# Side-chain replacements in a minibinder against a bacterial MGMT family protein

The target, a bacterial MGMT family protein: MEQHKRKQPHTFEAIWQLARQIPFGRVTTYGRLARLAGDPRLSRVVGYAMHGAPPDVPCHRVVNRQGELSDAFSPLGKATHRALLEAEGVPFLPDGRVDLKAVLWPRP

The starting design, a 76-residue minibinder: SERIARLKEDIWQLKQVLYIVNALIRRLIAMLRANSPPRVQRQYARALRVRAEAEAFLRKLQAQLRQAEEEYRRAQ

Folding the sequences together gives this model.
Amino acid sequence: MEQHKRKQPHTFEAIWQLARQIPFGRVTTYGRLARLAGDPRLSRVVGYAMHGAPPDVPCHRVVNRQGELSDAFSPLGKATHRALLEAEGVPFLPDGRVDLKAVLWPRP
Amino acid sequence: SERIARLKEDIWQLKQVLYIVNALIRRLIAMLRANSPPRVQRQYARALRVRAEAEAFLRKLQAQLRQAEEEYRRAQ
Repeated sequence: MEQHKRKQPHTFEAIWQLARQIPFGRVTTYGRLARLAGDPRLSRVVGYAMHGAPPDVPCHRVVNRQGELSDAFSPLGKATHRALLEAEGVPFLPDGRVDLKAVLWPRP
Repeated sequence: SERIARLKEDIWQLKQVLYIVNALIRRLIAMLRANSPPRVQRQYARALRVRAEAEAFLRKLQAQLRQAEEEYRRAQ
């Protein structure tokens, strides 16, 4: 299904508003945030929205469904992303993934 | 100008990291004022380290950007 037209700023703004609700010390996934935004098929769009997020959006609290980190956090990519989450008390599995069982945002 | 574009993207990402960590530090300070368990003290120390590393790297990238922009202008 191909969108002929979409309002990316309007869609991104809705995604950003939902992401702002992610509590300190919790995480969610791109897919769960897409589902909360009304369409679980929007996971890739959520990823793009997080890359362009305004500074007040806690984009570091969004990970993939395996709990893997993003390279988009300067200066050290995944290591910086990890350090931000560790400073919020987020636990990690031995293989470096977020322990989603412990900290997945339960609300949606 | 490809180098300039990459530097600008890296600087933008670094400023996002600094915004996040500064908000985190403010929250951790508030938590420490209410109760100072060792867990929150460790989180605070970790956040301070992230900020220091990001600030140092930002200064380095901004200097590299100024240099790259100067070189580009001379080649025009």

All structures and outcomes here are computed predictions, not experimental measurements.

The site combines target loops (Phe24, Ala53 to His60, Ala72 to Leu76) with helical stretches (Met50 to Gly52, Thr80 to Glu88). The binder's first helix lies across it, with Val17, Ile20, Val21 and Leu24 meeting largely nonpolar surface. Its second helix adds Gln43, Arg46, Val50 and Phe57.

## The first helix and its neighbors

The first candidate, with valine in place of Leu24 and alanine in place of Gln43, is predicted to lose affinity. Valine keeps leucine's contacts with target Phe24, Ala87 and Glu88. Alanine still touches target Ala87 but cannot make glutamine's hydrogen bonds to the backbone there and at Glu88. Either replacement could be responsible.

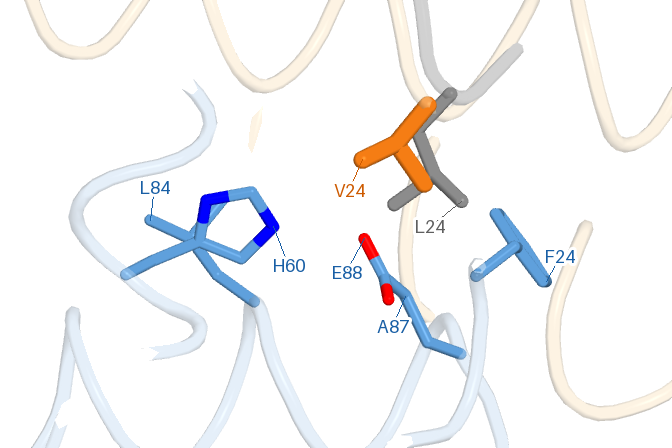
Valine in place of Leu24 near target Phe24, Ala87 and Glu88, with the old side chain gray, the new orange and the target blue. Only one of the repeated predictions is pictured each time, with dashes for its possible hydrogen bonds; only those that persist from model to model count as bonds in the text.

Set against the starting design, tyrosine in place of Gln16 gives far inferior predicted binding. It trades a hydrogen bond to the target's Ala53 backbone for others at Val57 and Cys59, while binder Gln43 loses contact with target Glu88 and Gly89. Accommodating the rigid ring may shift the whole binder.

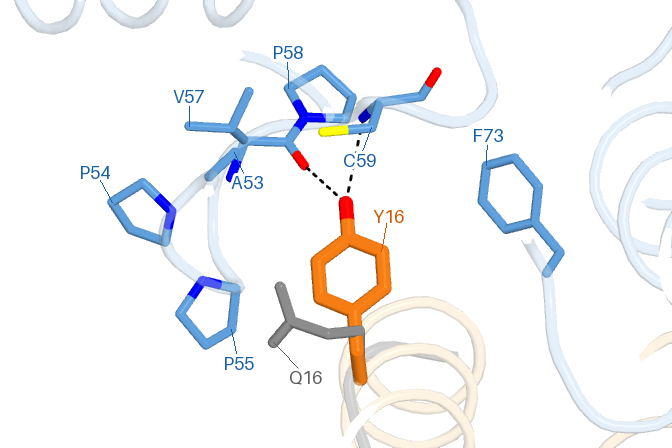
Tyrosine in place of Gln16, near target Ala53, Val57 and Cys59.

A candidate with tyrosine in place of Trp12 and phenylalanine in place of Leu28 is expected to fall behind the starting design. Tyrosine swaps packing on target Gly52 for hydrogen bonds to the Gly52 and Ala53 backbone. Phenylalanine rests on target Phe24 and Ala87, which leucine only grazes, but binder Met31 loses its hold on Phe24. The new contacts apparently fail to repay the old.

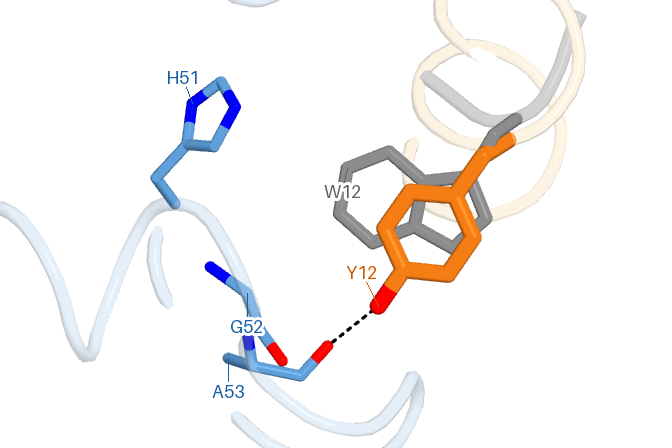
Tyrosine in place of Trp12, near target Gly52 and Ala53.

Glutamine in place of Val17, with histidine in place of Tyr19, is about neutral for predicted binding. Glutamine leaves target Thr80 but hydrogen-bonds to the backbone of Phe73 and Ser74. Histidine keeps target Pro55 and loses Asp56. Gains and losses may cancel, and neither replacement is kept.

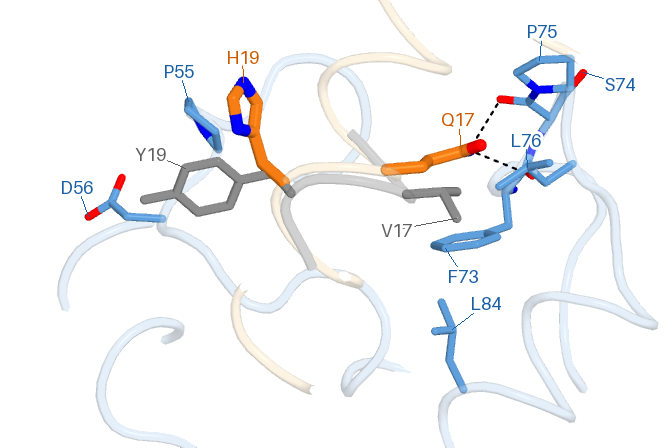
Glutamine and histidine in place of Val17 and Tyr19, near target Pro55, Phe73 and Ser74.

## Around target Ala83 and Leu84

Computationally, the binder with tyrosine in place of Ile20 binds far less well than the starting design. Isoleucine nestles against target His60 and Leu84, where a large ring with a polar tip probably lacks room. The candidate cannot be placed reliably, so its contacts are unknown.

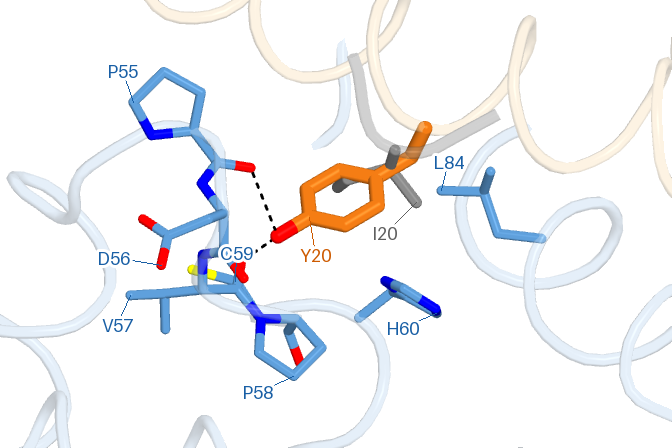
Tyrosine in place of Ile20, with target His60 and Leu84.

The modelled effect of glutamate in place of Val50 is sharply reduced binding. Valine sits against the methyl group of target Ala83. No dependable arrangement emerges for glutamate, but burying a charge against nonpolar surface is a likely cost.

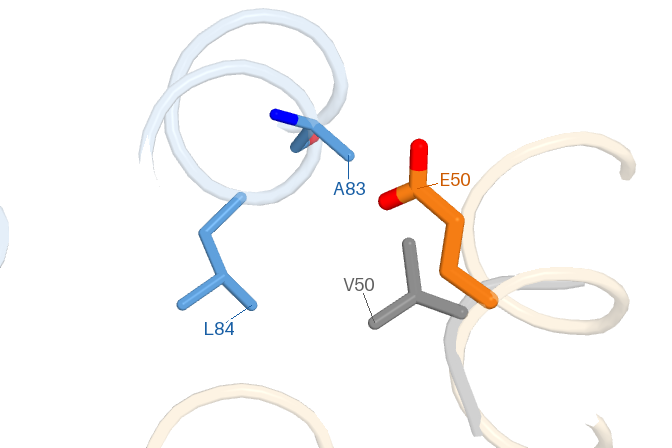
Glutamate in place of Val50, overlaid on the earlier design's pose near target Ala83 and Leu84.

## The target's helix end and flanking loops

With phenylalanine in place of Gln43 and valine in place of Phe57, the binder is predicted to lose much of its affinity. The new ring covers target Ala87 through Gly89 but cannot reproduce glutamine's hydrogen bonds. Valine still reaches target Pro75. This pair alone cannot apportion the loss.

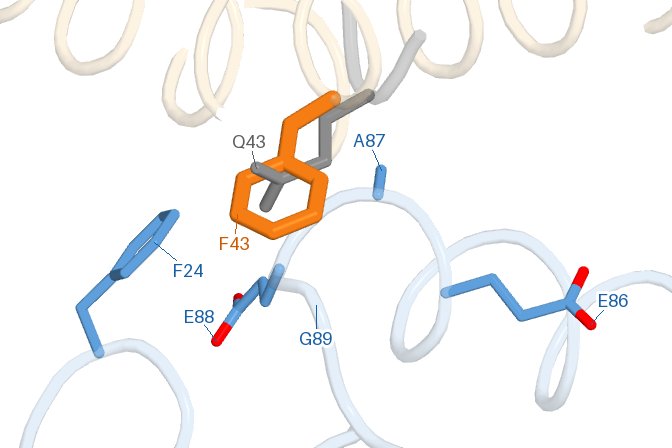
Phenylalanine in place of Gln43, near target Ala87, Glu88 and Gly89.

Compared with the starting design, lysine in place of Tyr19 gives inferior computed binding. Tyrosine spans target Pro55 and Asp56, whereas lysine meets only the proline, which binder Gln16 no longer touches. A flat ring probably covers proline better than a flexible chain does.

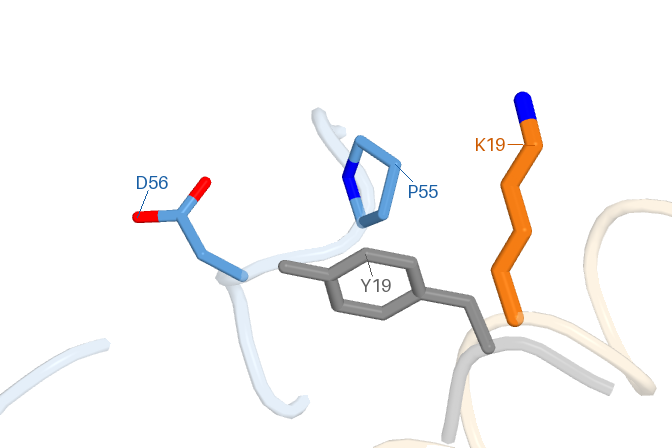
Lysine in place of Tyr19, near target Pro55 and Asp56.

Tryptophan in place of Leu24 is expected to come out far behind the starting design. Leucine fits among target Phe24, Ala87 and Glu88, while this candidate has no trustworthy bound structure. The double ring is probably too bulky for that space.

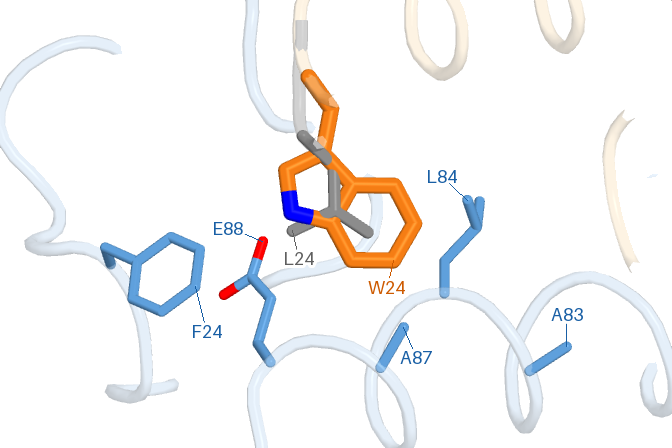
Tryptophan in place of Leu24, with target Phe24, Ala87 and Glu88.

On its own, phenylalanine in place of Gln43 is strongly unfavorable for predicted binding. The hydrogen bonds to the target backbone vanish again, and binder Met31 and Val50 lose target Phe24 and Ala83, respectively. This replacement therefore suffices for a large loss, even with binder Phe57 intact.

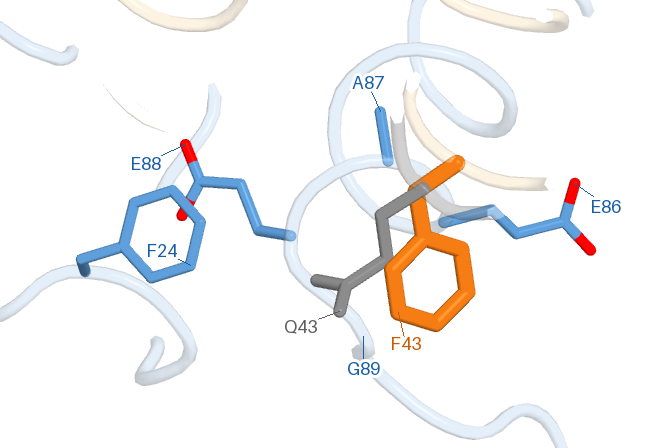
Phenylalanine in place of Gln43, beside target Glu86 through Gly89.

In the model, a binder with tryptophan in place of Tyr19 and serine in place of Gln43 binds less well than the starting design. Tryptophan preserves the contacts with target Pro55 and Asp56. Serine bonds to the target's Ala87 backbone but misses Glu88 and Gly89, so its shorter reach is a plausible, unproven cause.

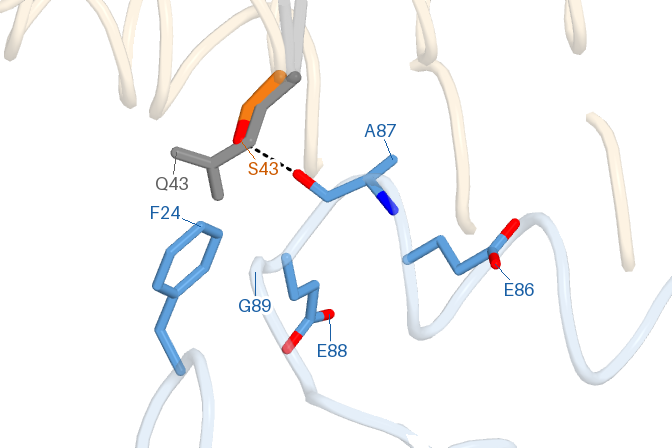
Serine in place of Gln43, near target Ala87, Glu88 and Gly89.

## The target backbone around His51

Arginine in place of Gln16 greatly improves predicted binding over the starting design. It retains glutamine's hydrogen bond to the target's Ala53 backbone, adds bonds to the Met50 and His51 backbone, and lies against Cys59 as well as Pro55. Nearby, binder Gln13 also bonds to target His51, and binder Asp10 meets target Pro75.

Arginine's flexible chain ends in several hydrogen-bond donors, which probably suit this cluster of backbone oxygens as tyrosine's ring cannot. This candidate becomes the best design so far, and Arg16 is carried forward.

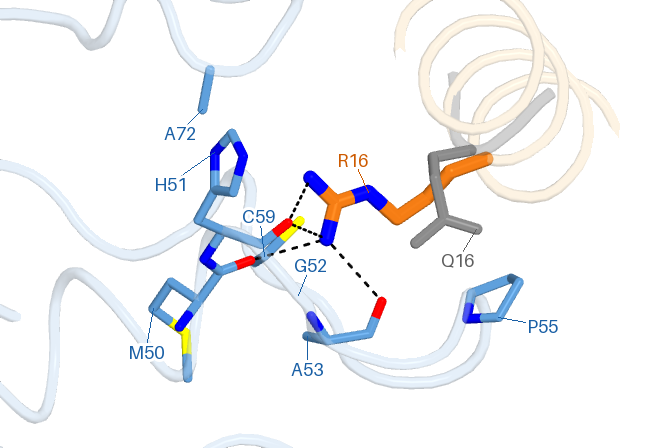
Arginine in place of Gln16, near target Met50, His51 and Ala53.

Adding valine in place of Gln13 and histidine in place of Gln43 is predicted to cost a great deal of affinity. Valine gives up the hydrogen bond to target His51 and leans on Phe73 and Pro75. Histidine bonds to the target backbone at Glu86 instead of Ala87. Either disturbance could matter, and both replacements are dropped.

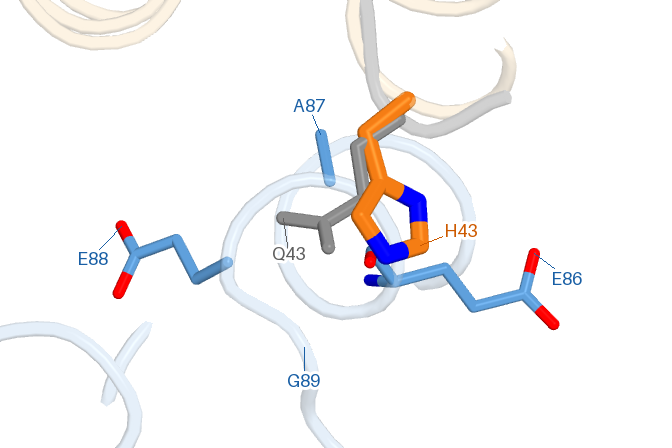
Histidine in place of Gln43, near target Glu86 and Ala87.

## Nonpolar surfaces at target Pro75, Ala87 and Pro55

Set against the best design so far, histidine in place of Phe57 gives about the same predicted binding and is not kept. The smaller, more polar ring holds target Pro75 but loses Leu76, suggesting that the latter contact contributes little.

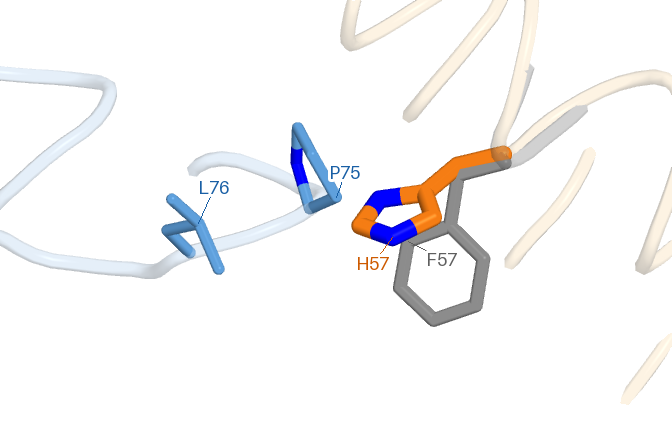
Histidine in place of Phe57, near target Pro75 and Leu76.

A candidate with isoleucine in place of both Leu24 and Arg46 is expected to come out ahead of the best design so far. Ile24 keeps leucine's partners and adds target Leu84. Ile46 exchanges arginine's contact with target Glu86 for Ala83 and Ala87, and binder Leu28 settles onto target Phe24. Closer nonpolar packing may explain the gain, though neither replacement can be credited alone. Both are carried forward.

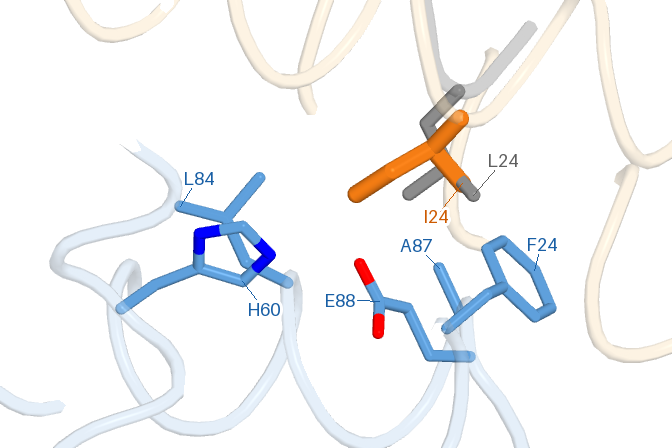
Isoleucine in place of Leu24, near target Phe24, Leu84 and Ala87.

On this updated design, asparagine in place of Asp10 is roughly neutral for predicted binding and is left out. These similarly shaped side chains both touch target Pro75, so the charge seems unimportant. An added contact between binder Trp12 and target Ala53 brings no evident benefit.

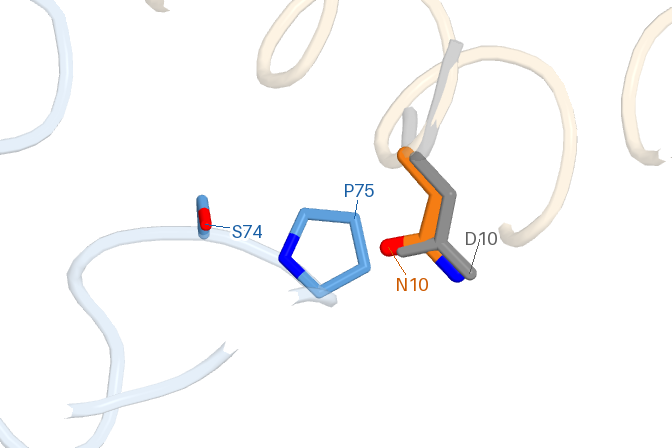
Asparagine in place of Asp10, near target Ser74 and Pro75.

Computationally, the binder with phenylalanine in place of Tyr19 and leucine in place of Phe57 binds comparably to the best design so far. Phenylalanine still covers target Pro55 and Asp56, and leucine maintains the contacts with target Pro75 and Leu76. The lost hydroxyl and ring appear dispensable, but neither replacement is kept.

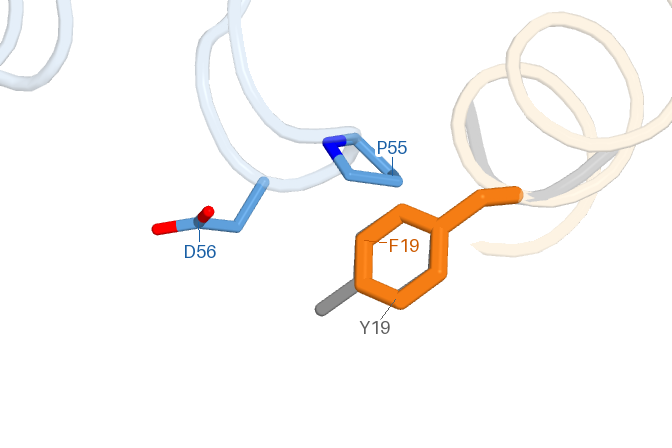
Phenylalanine in place of Tyr19, near target Pro55 and Asp56.

## The whole interface

The best design overall carries Arg16, Ile24 and Ile46. Its interface is modelled with confidence, and its predicted binding is far better than the starting design's.

Its sequence: SERIARLKEDIWQLKRVLYIVNAIIRRLIAMLRANSPPRVQRQYAIALRVRAEAEAFLRKLQAQLRQAEEEYRRAQ

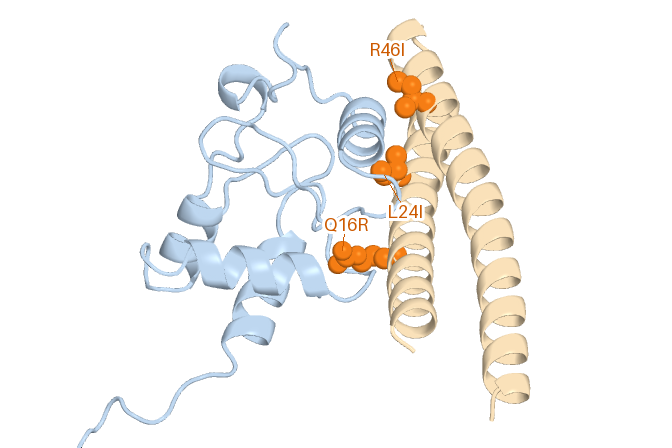
The final complex, with the target pale blue, the binder pale orange and the replaced side chains as orange spheres.

The predictions favor a nonpolar center flanked by hydrogen bonds to the target's backbone. On one side, binder Arg16 reaches target Met50, His51 and Ala53. On the other, binder Gln43 bonds to target Ala87. Every candidate replacing that glutamine fares worse, although only phenylalanine is tested alone.

Between them, the predictions favor compact, branched side chains on the binder: Ile20, Val50, and Ile24 together with Ile46. The edges appear more tolerant, accepting several kinds of ring at binder position 19, histidine or leucine at 57, and asparagine at 10.

The replacements to avoid are bulky aromatics at binder positions 16, 20, 24 and 43, a negative charge at 50, and lysine at 19.